Engineer: Which surface of the target does this nanobody cover?

Analyst: The target is the ribosomal processing cysteine protease Prp from Bacillales. The nanobody lies across a helix and the neighboring loop and strand, where exposed isoleucines sit among polar and charged side chains. Every structure and every effect on binding here comes from computation, with no experiment behind it.

Engineer: The target sequence is: MIAVEILYDGSNIKGFTVEGHAEYAQYGEDIVCSSVSILTIGTINSIIRMCKKEIKIEQDDGYIQVLLPKSIMKKDEAIILLTSMIYNLKDLEQNYPNNIQVLTK

The starting nanobody, numbered sequentially rather than by an antibody scheme, is: QVQLVESGGGLVQAGGSLRLSCAASGFETGRVNSYWYRQAPGKEREWVAAISSGGGTTEYADSVKGRFTISRDNAKNTVYLQMNSLKPEDTAVYYCYVILFRAYWGQGTQVTVSA

The predicted pose of the binder on its target:
């Protein structure tokens, strides 16, 4: 089970966490792990390239936390990219409800 | 297993040039975006340059555009930062960075630009 939690500062998205990313690979779970990786890491790389700022990443085995600095949290590029990521993660959750959970407000 | 090792830093006079190298192991650098960051004493780490996977796109901070060039040699699995027309404000520790399944930083290489 991969858990994605969206972090907020008021109504603004300030980041997210991913837990269980290094869980046991099963046939269906390999697809889910790869999809979560491309959706989250791909979004981080896109934000870095478009906003040209450091994004704070804290990580441990099977855990990653991503925090946007206040200077980009309200930029349209970051908001659109994170919203797109959330839509795709929720679609993934709908298709694989036993493998991923997406926690939003 | 994944490792980034920067080299090529040193002391150089203003107006001079340096070429930094980031030797990668444990992954193919051509398959991920690679970045250079720098951190001056007492300042936050700042983004300097990016090269896309495959090398088709390069991007630069406004403060270094036209002076710095990021490149990659896939055969050597190495990313470079050619720094020309160096200024004292370029003095910093330079880090290469990738995000693969998690974030990886090199140990950094010191660049000091003197008057």
């Amino acid at each position: 089970m991969i858990a994605v939690e969206i972090l907020y500062d008021g109504s603004n998205i300030k980041g997210f966490t991913v837990e269980g990313h290094a869980e046991y690979a099963q046939y269906g779970e390999d697809i889910v792990c790869s999809s979560v990786s491309i959706l989250t890491i791909g979004t981080i790389n896109s934000i870095i390239r478009m906003c040209k700022k450091e994004i704070k990443i804290e990580q441990d085995d099977g855990y990653i936390q991503v925090l946007l600095p206040k200077s980009i949290m309200k930029k349209d590029e970051a908001i659109i990219l994170l919203t797109s990521m959330i839509y795709n993660l929720k679609d993934l959750e709908q298709n694989y409800p036993n493998n991923i959970q997406v926690l939003t407000k | 297993q994944v490792q980034l090792v920067e080299s090529g830093g040193g002391l150089v006079q203003a107006g001079g040039s340096l070429r930094l190298s980031c030797a990668a192991s444990g992954f193919e650098t051509g398959r991920v975006n690679s970045y250079w960051y720098r951190q001056a004493p007492g300042k936050e780490r700042e983004w300097v340059a990016a090269i896309s996977s495959g090398g088709g796109t390069t991007e630069y901070a406004d403060s270094v555009k036209g002076r710095f060039t990021i490149s990659r040699d896939n055969a050597k699995n190495t990313v470079y930062l050619q720094m020309n027309s160096l200024k004292p404000e370029d003095t910093a520790v330079y880090y290469c960075y990738v995000i693969l399944f998690r974030a990886y930083w090199g140990q950094g290489t010191q660049v000091t630009v003197s008057a």

Each mutant is compared with the best design so far. True or false: N33D, in the binder's CDR1, strengthens predicted binding.

Analyst: False; predicted binding gets much weaker. The binder's N33 only grazes target N45 and R49, yet with aspartate the complex has no reliable pose. A negative charge near an arginine might look attractive, and those faint contacts don't explain the loss.

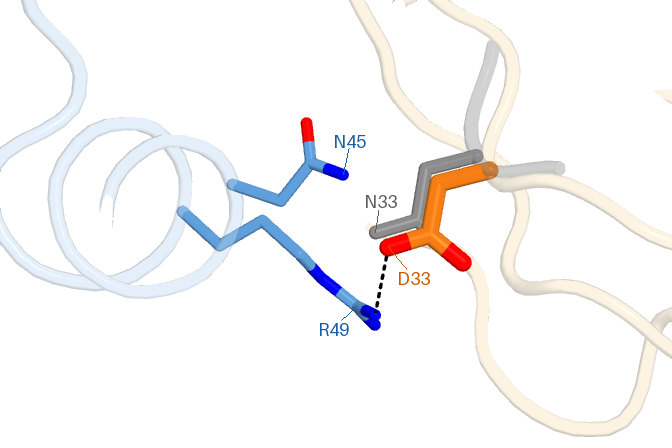
N33D near target N45 and R49, with the old side chain gray, the new one orange and target residues blue. The close-ups each come from a single predicted structure, whose polar contacts are dashed; only those that persist from model to model count as bonds in the text.

Engineer: Any binding penalty from S52T, in CDR2?

Analyst: None predicted, and no bonus either. The binder's serine just brushes target R49, and so does threonine. The hydroxyl remains and there seems to be room for the extra methyl. Serine stays.

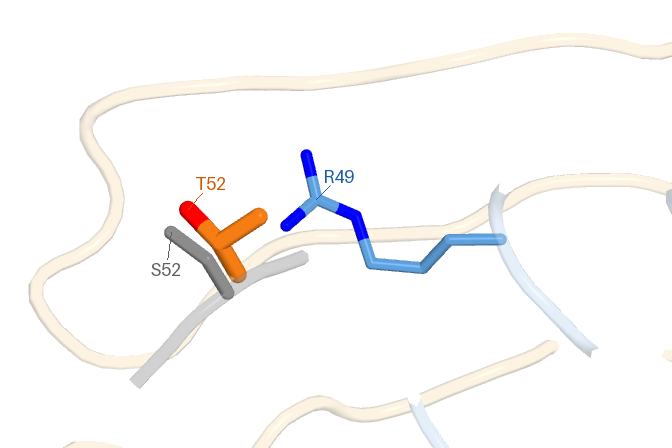
S52T beside target R49.

Engineer: What does Y35L, in CDR1, do to the strength of the complex?

Analyst: It weakens it sharply in the prediction. The binder's Y35 hydrogen-bonds to target N45 and rests against I48 and R49. Leucine is shorter and has no hydroxyl, so it probably can't replace that mix of polar and nonpolar contact. No dependable pose emerges.

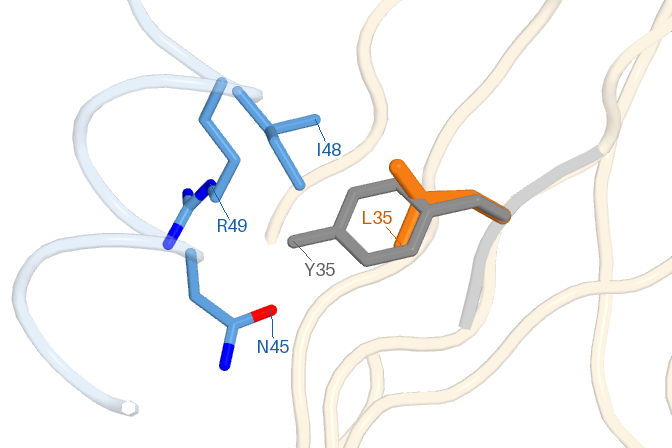
Y35L laid onto the earlier design's pose, with target N45, I48 and R49.

Engineer: How would binding shift if the binder took on N33F?

Analyst: It would likely weaken a great deal. The light touch on target N45 and R49 gives way to an uncertain pose. Both a charged group and a large ring fare badly here, which suggests that asparagine suits a tight spot or supports the loop's shape.

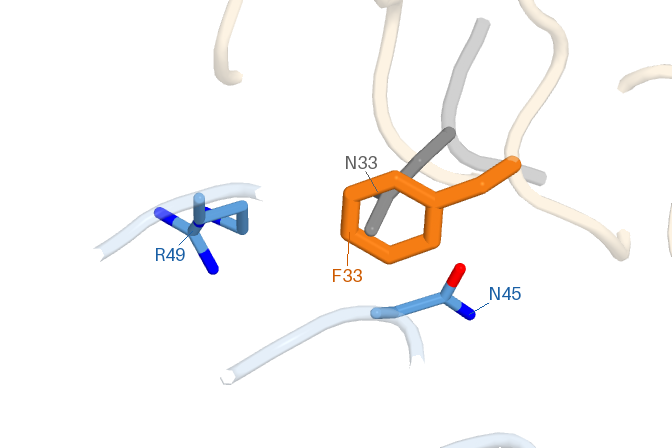
N33F near target N45 and R49.

Engineer: True or false: L100T, in CDR3, strengthens predicted binding.

Analyst: True, predicted binding improves, and the swap is carried forward. Leucine and threonine both only skim target I41, so the gains appear elsewhere. Binder R45 forms a salt bridge with target E54, binder F101 settles against target S37, and binder R102 hydrogen-bonds to the backbone of target D60. The smaller, more polar residue may let the loop seat better.

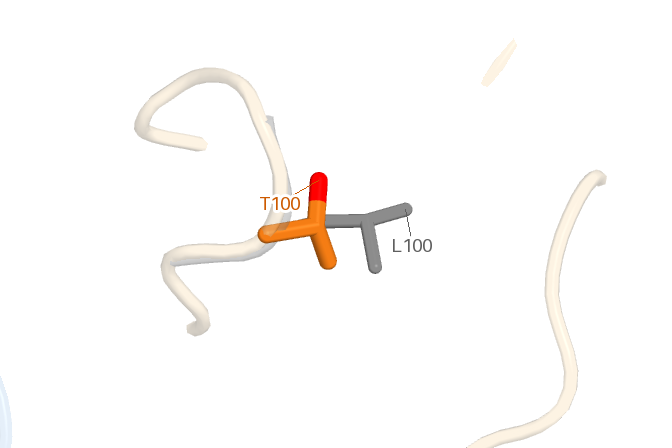
L100T, with no target residue close enough to be drawn.

Engineer: Any binding penalty from F101R, next along CDR3?

Analyst: None; it's a predicted bonus, and this mutant becomes the best design so far. The phenylalanine lies against target S37, whereas the arginine makes only glancing contact with target I41 and I64. A flexible, charged side chain may suit this spot better than a hydrophobic ring, but the contacts don't account for the gain.

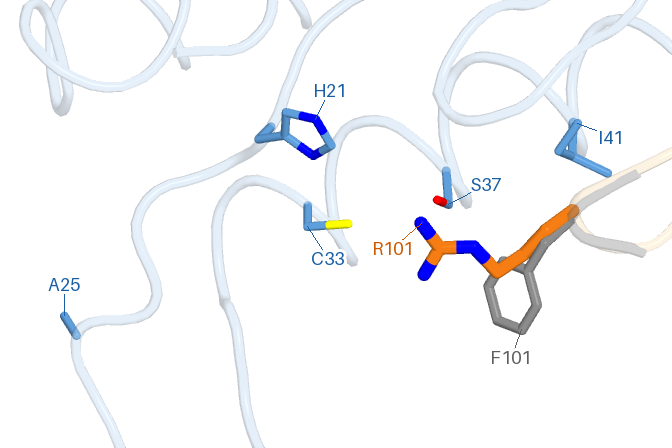
F101R among target H21, A25, C33, S37 and I41.

Engineer: What does Y97I, at the base of CDR3, do to the strength of the complex?

Analyst: It is predicted to weaken it greatly. The tyrosine has only slight contact with target I48 and I57, and isoleucine holds no lasting contact at all. Binder W105 also loses its packing against target E54, so the ring may be supporting neighboring binder residues.

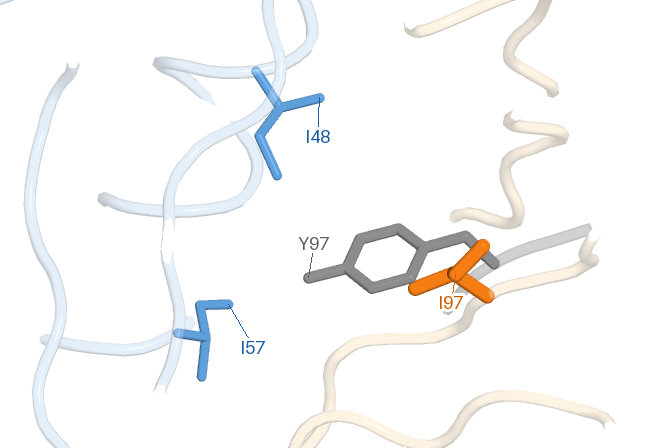
Y97I near target I48 and I57.

Engineer: How would binding shift if the binder took on Y35Q?

Analyst: It would likely fall steeply. In the best design so far, Y35 hydrogen-bonds to target N45, including its backbone, and lies against I48 and R49. Glutamine can form hydrogen bonds but lacks the broad, rigid ring, and the pose becomes unreliable. Polarity alone seems no better than leucine's hydrophobicity alone.

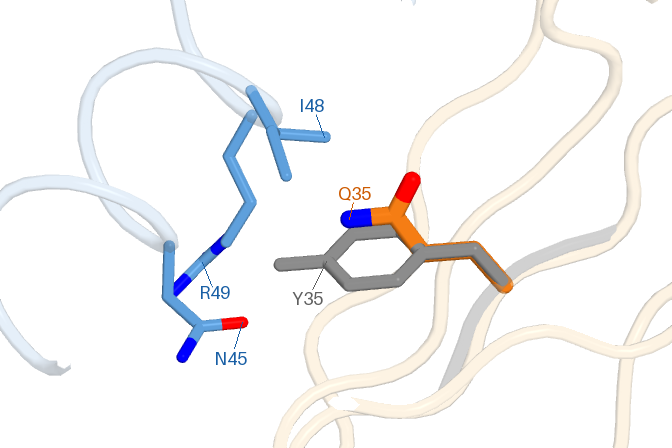
Y35Q laid onto the earlier design's pose, with target N45, I48 and R49.

Engineer: True or false: T29V, in CDR1, strengthens predicted binding.

Analyst: False; predicted binding is essentially unchanged. Neither of these similarly shaped residues stays in touch with the target. Binder Y35 loses its hydrogen bond to the backbone of target N45, at no evident cost. Threonine stays.

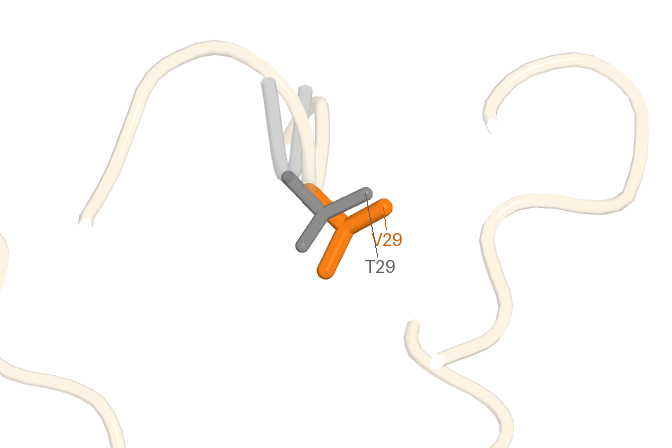
T29V, with no target residue near enough to be drawn.

Engineer: Any binding penalty from I99L, in CDR3?

Analyst: None; the prediction shows a bonus, so the swap is kept. The isoleucine sits against target I41, I44 and I57. Leucine retains I41 and I44, trades I57 for N45, and adds a hydrogen bond from its own backbone to N45. Moving the branch away from the backbone may let it fit the helix more closely. The gain comes even though binder R102 loses a salt bridge with target D61.

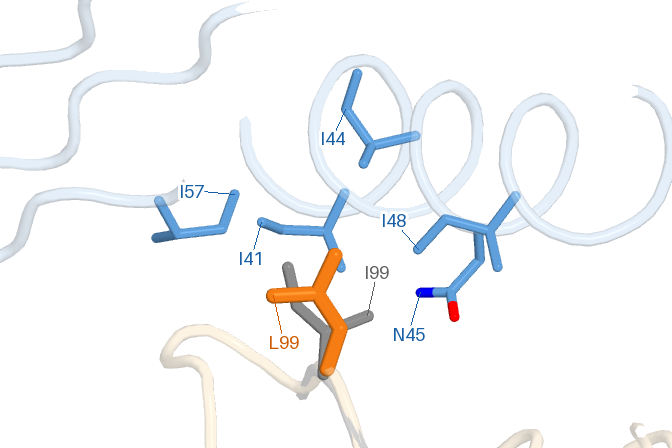
I99L among target I41, I44, N45, I48 and I57.

Engineer: What does L99P do to the strength of the complex?

Analyst: It weakens it severely in the model, leaving no trustworthy pose. Proline lacks leucine's reach toward target I41 and I44. It also constrains the loop and has no backbone NH, which plausibly removes the hydrogen bond to target N45.

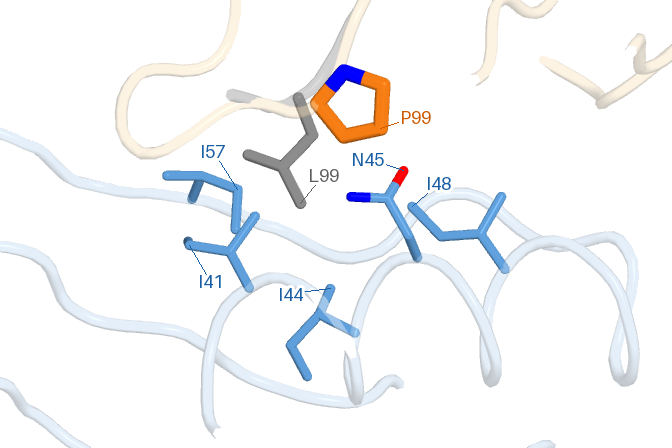
L99P laid onto the earlier design's pose, with target I41, I44, N45, I48 and I57.

Engineer: How would binding shift if the binder took on R102N, in CDR3?

Analyst: It would probably not shift. Asparagine still rests on target Q59 but drops the arginine's hydrogen bond to the backbone of target D60, while binder L99 picks up contact with target I57. The long, charged side chain looks dispensable, but with nothing gained, arginine stays.

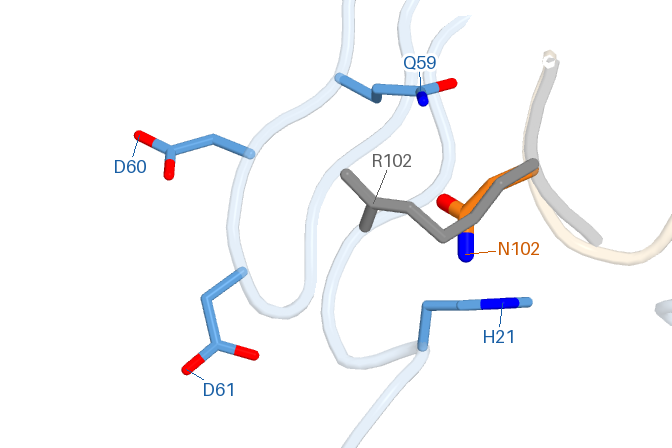
R102N near target H21, Q59, D60 and D61.

Engineer: True or false: Y97F strengthens predicted binding.

Analyst: False; it stays about level, and the swap isn't kept. Phenylalanine grazes target I48 and I57 just as tyrosine does, and binder L99 again reaches target I57. Set beside the isoleucine mutant, this suggests that the ring matters here and the hydroxyl does not.

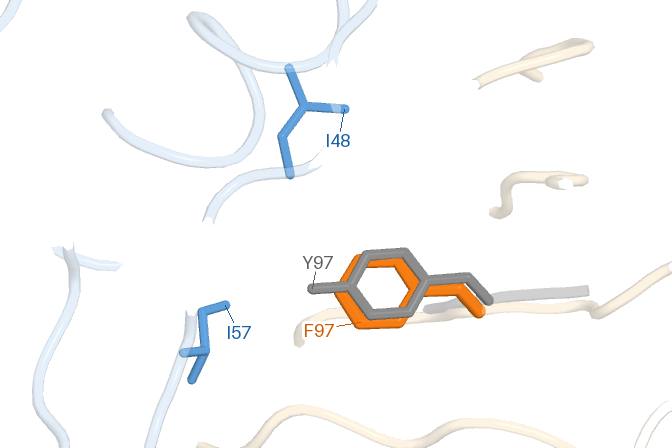
Y97F near target I48 and I57.

Engineer: Any binding penalty from E59L, in the binder's CDR2?

Analyst: Yes, a heavy predicted penalty. The glutamate lies along target R49 and forms a salt bridge with it. Leucine offers that positive charge no partner, which probably explains why the complex no longer has a credible pose.

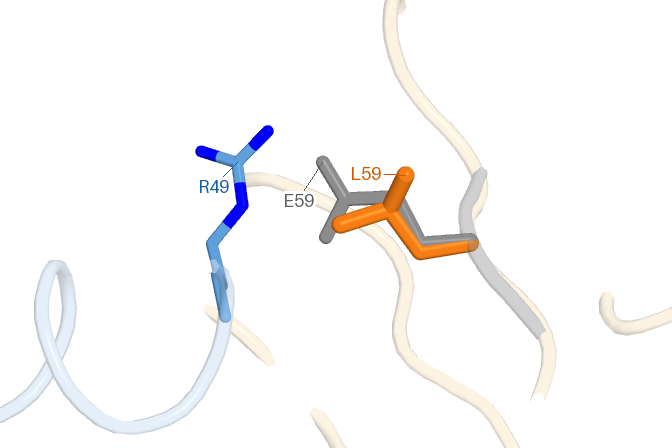
E59L laid onto the earlier design's pose, with target R49.

Engineer: What does R101F, restoring the starting residue, do to the strength of the complex?

Analyst: It weakens it in the prediction. In the best design so far, the arginine rests against target H21. Phenylalanine lies against target Y24 and S37 instead, and binder L99 gains contact with target I57, yet that doesn't compensate. Arginine is favored with either isoleucine or leucine at binder position 99, though the contacts leave the reason unclear.

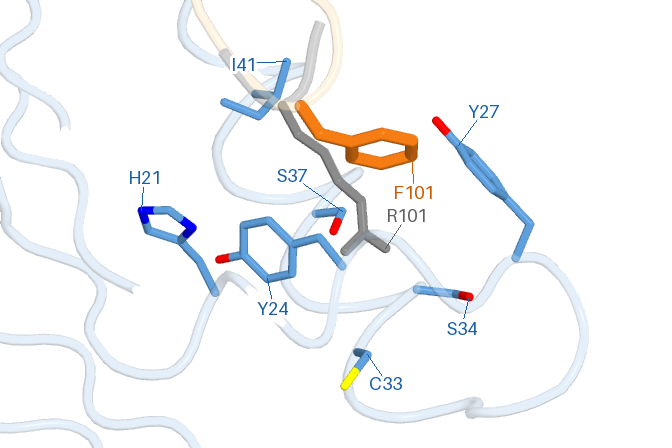
R101F among target H21, Y24, Y27, C33, S34, S37 and I41.

Engineer: How would binding shift if the binder took on Y35G?

Analyst: It would likely become far weaker. Glycine removes the side chain that hydrogen-bonds to target N45 and covers I48 and R49, and no convincing pose remains. As with leucine and glutamine, the likely problem is losing a ring and a polar tip that work together.

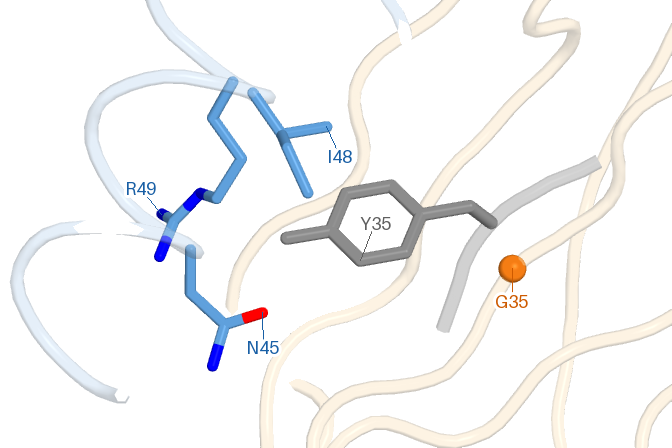
Y35G near target N45, I48 and R49.

Engineer: True or false: A103S, in CDR3, strengthens predicted binding.

Analyst: False; the prediction hardly moves. Like alanine, serine sits against target I57 and hydrogen-bonds through its backbone to target Q59, and binder L99 gains contact with target I57. The added hydroxyl seems to fit without contributing, so alanine stays.

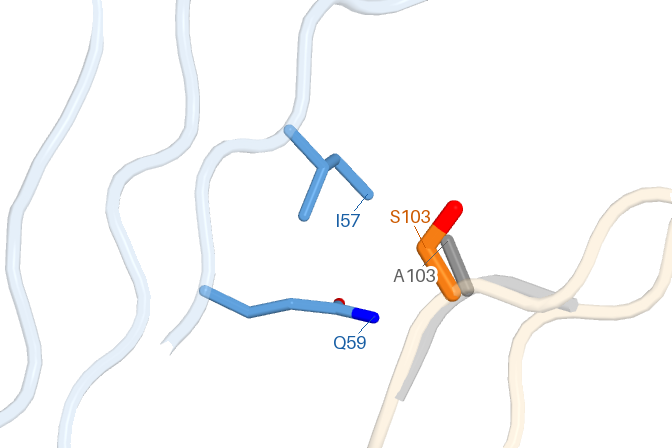
A103S beside target I57 and Q59.

Engineer: Which design comes out best overall?

Analyst: The one carrying I99L, L100T and F101R, all in CDR3. It is predicted to bind far better than the start, with a confidently modelled interface. Its sequence is: QVQLVESGGGLVQAGGSLRLSCAASGFETGRVNSYWYRQAPGKEREWVAAISSGGGTTEYADSVKGRFTISRDNAKNTVYLQMNSLKPEDTAVYYCYVLTRRAYWGQGTQVTVSA

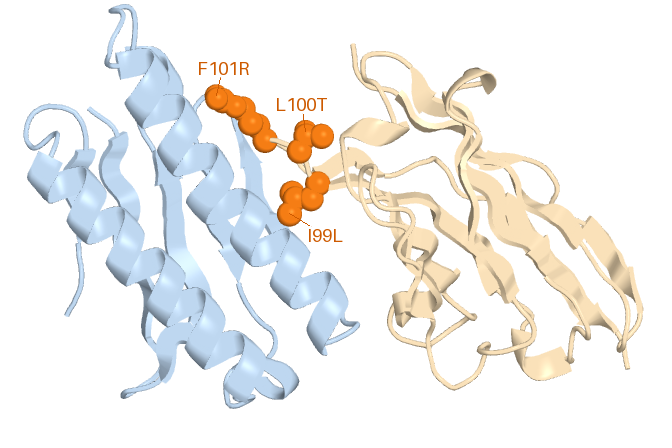
The whole final complex, target pale blue and binder pale orange, with side chains that differ from the start as orange spheres.

Engineer: So what does this target want from a binder?

Analyst: The predictions favor a close fit to the target helix. That means tyrosine at binder 35 against target N45, I48 and R49, glutamate at binder 59 to pair with target R49, and leucine at binder 99 on target I41 and I44, with its backbone free to bond to N45. Around these, they favor asparagine at binder 33, an aromatic ring at 97, threonine over leucine at 100 and arginine over phenylalanine at 101.

The binder's framework also meets the target's loop, with Y37, R45, W47, Y60 and W105 covering target K52 to E54, though no swap tests those residues. Binder positions 29, 52, 102 and 103 tolerate the swaps tried, without benefit. The predictions argue against replacing the binder's Y35, losing the charge at 59, putting proline at 99, removing the ring at 97, or placing aspartate or phenylalanine at 33.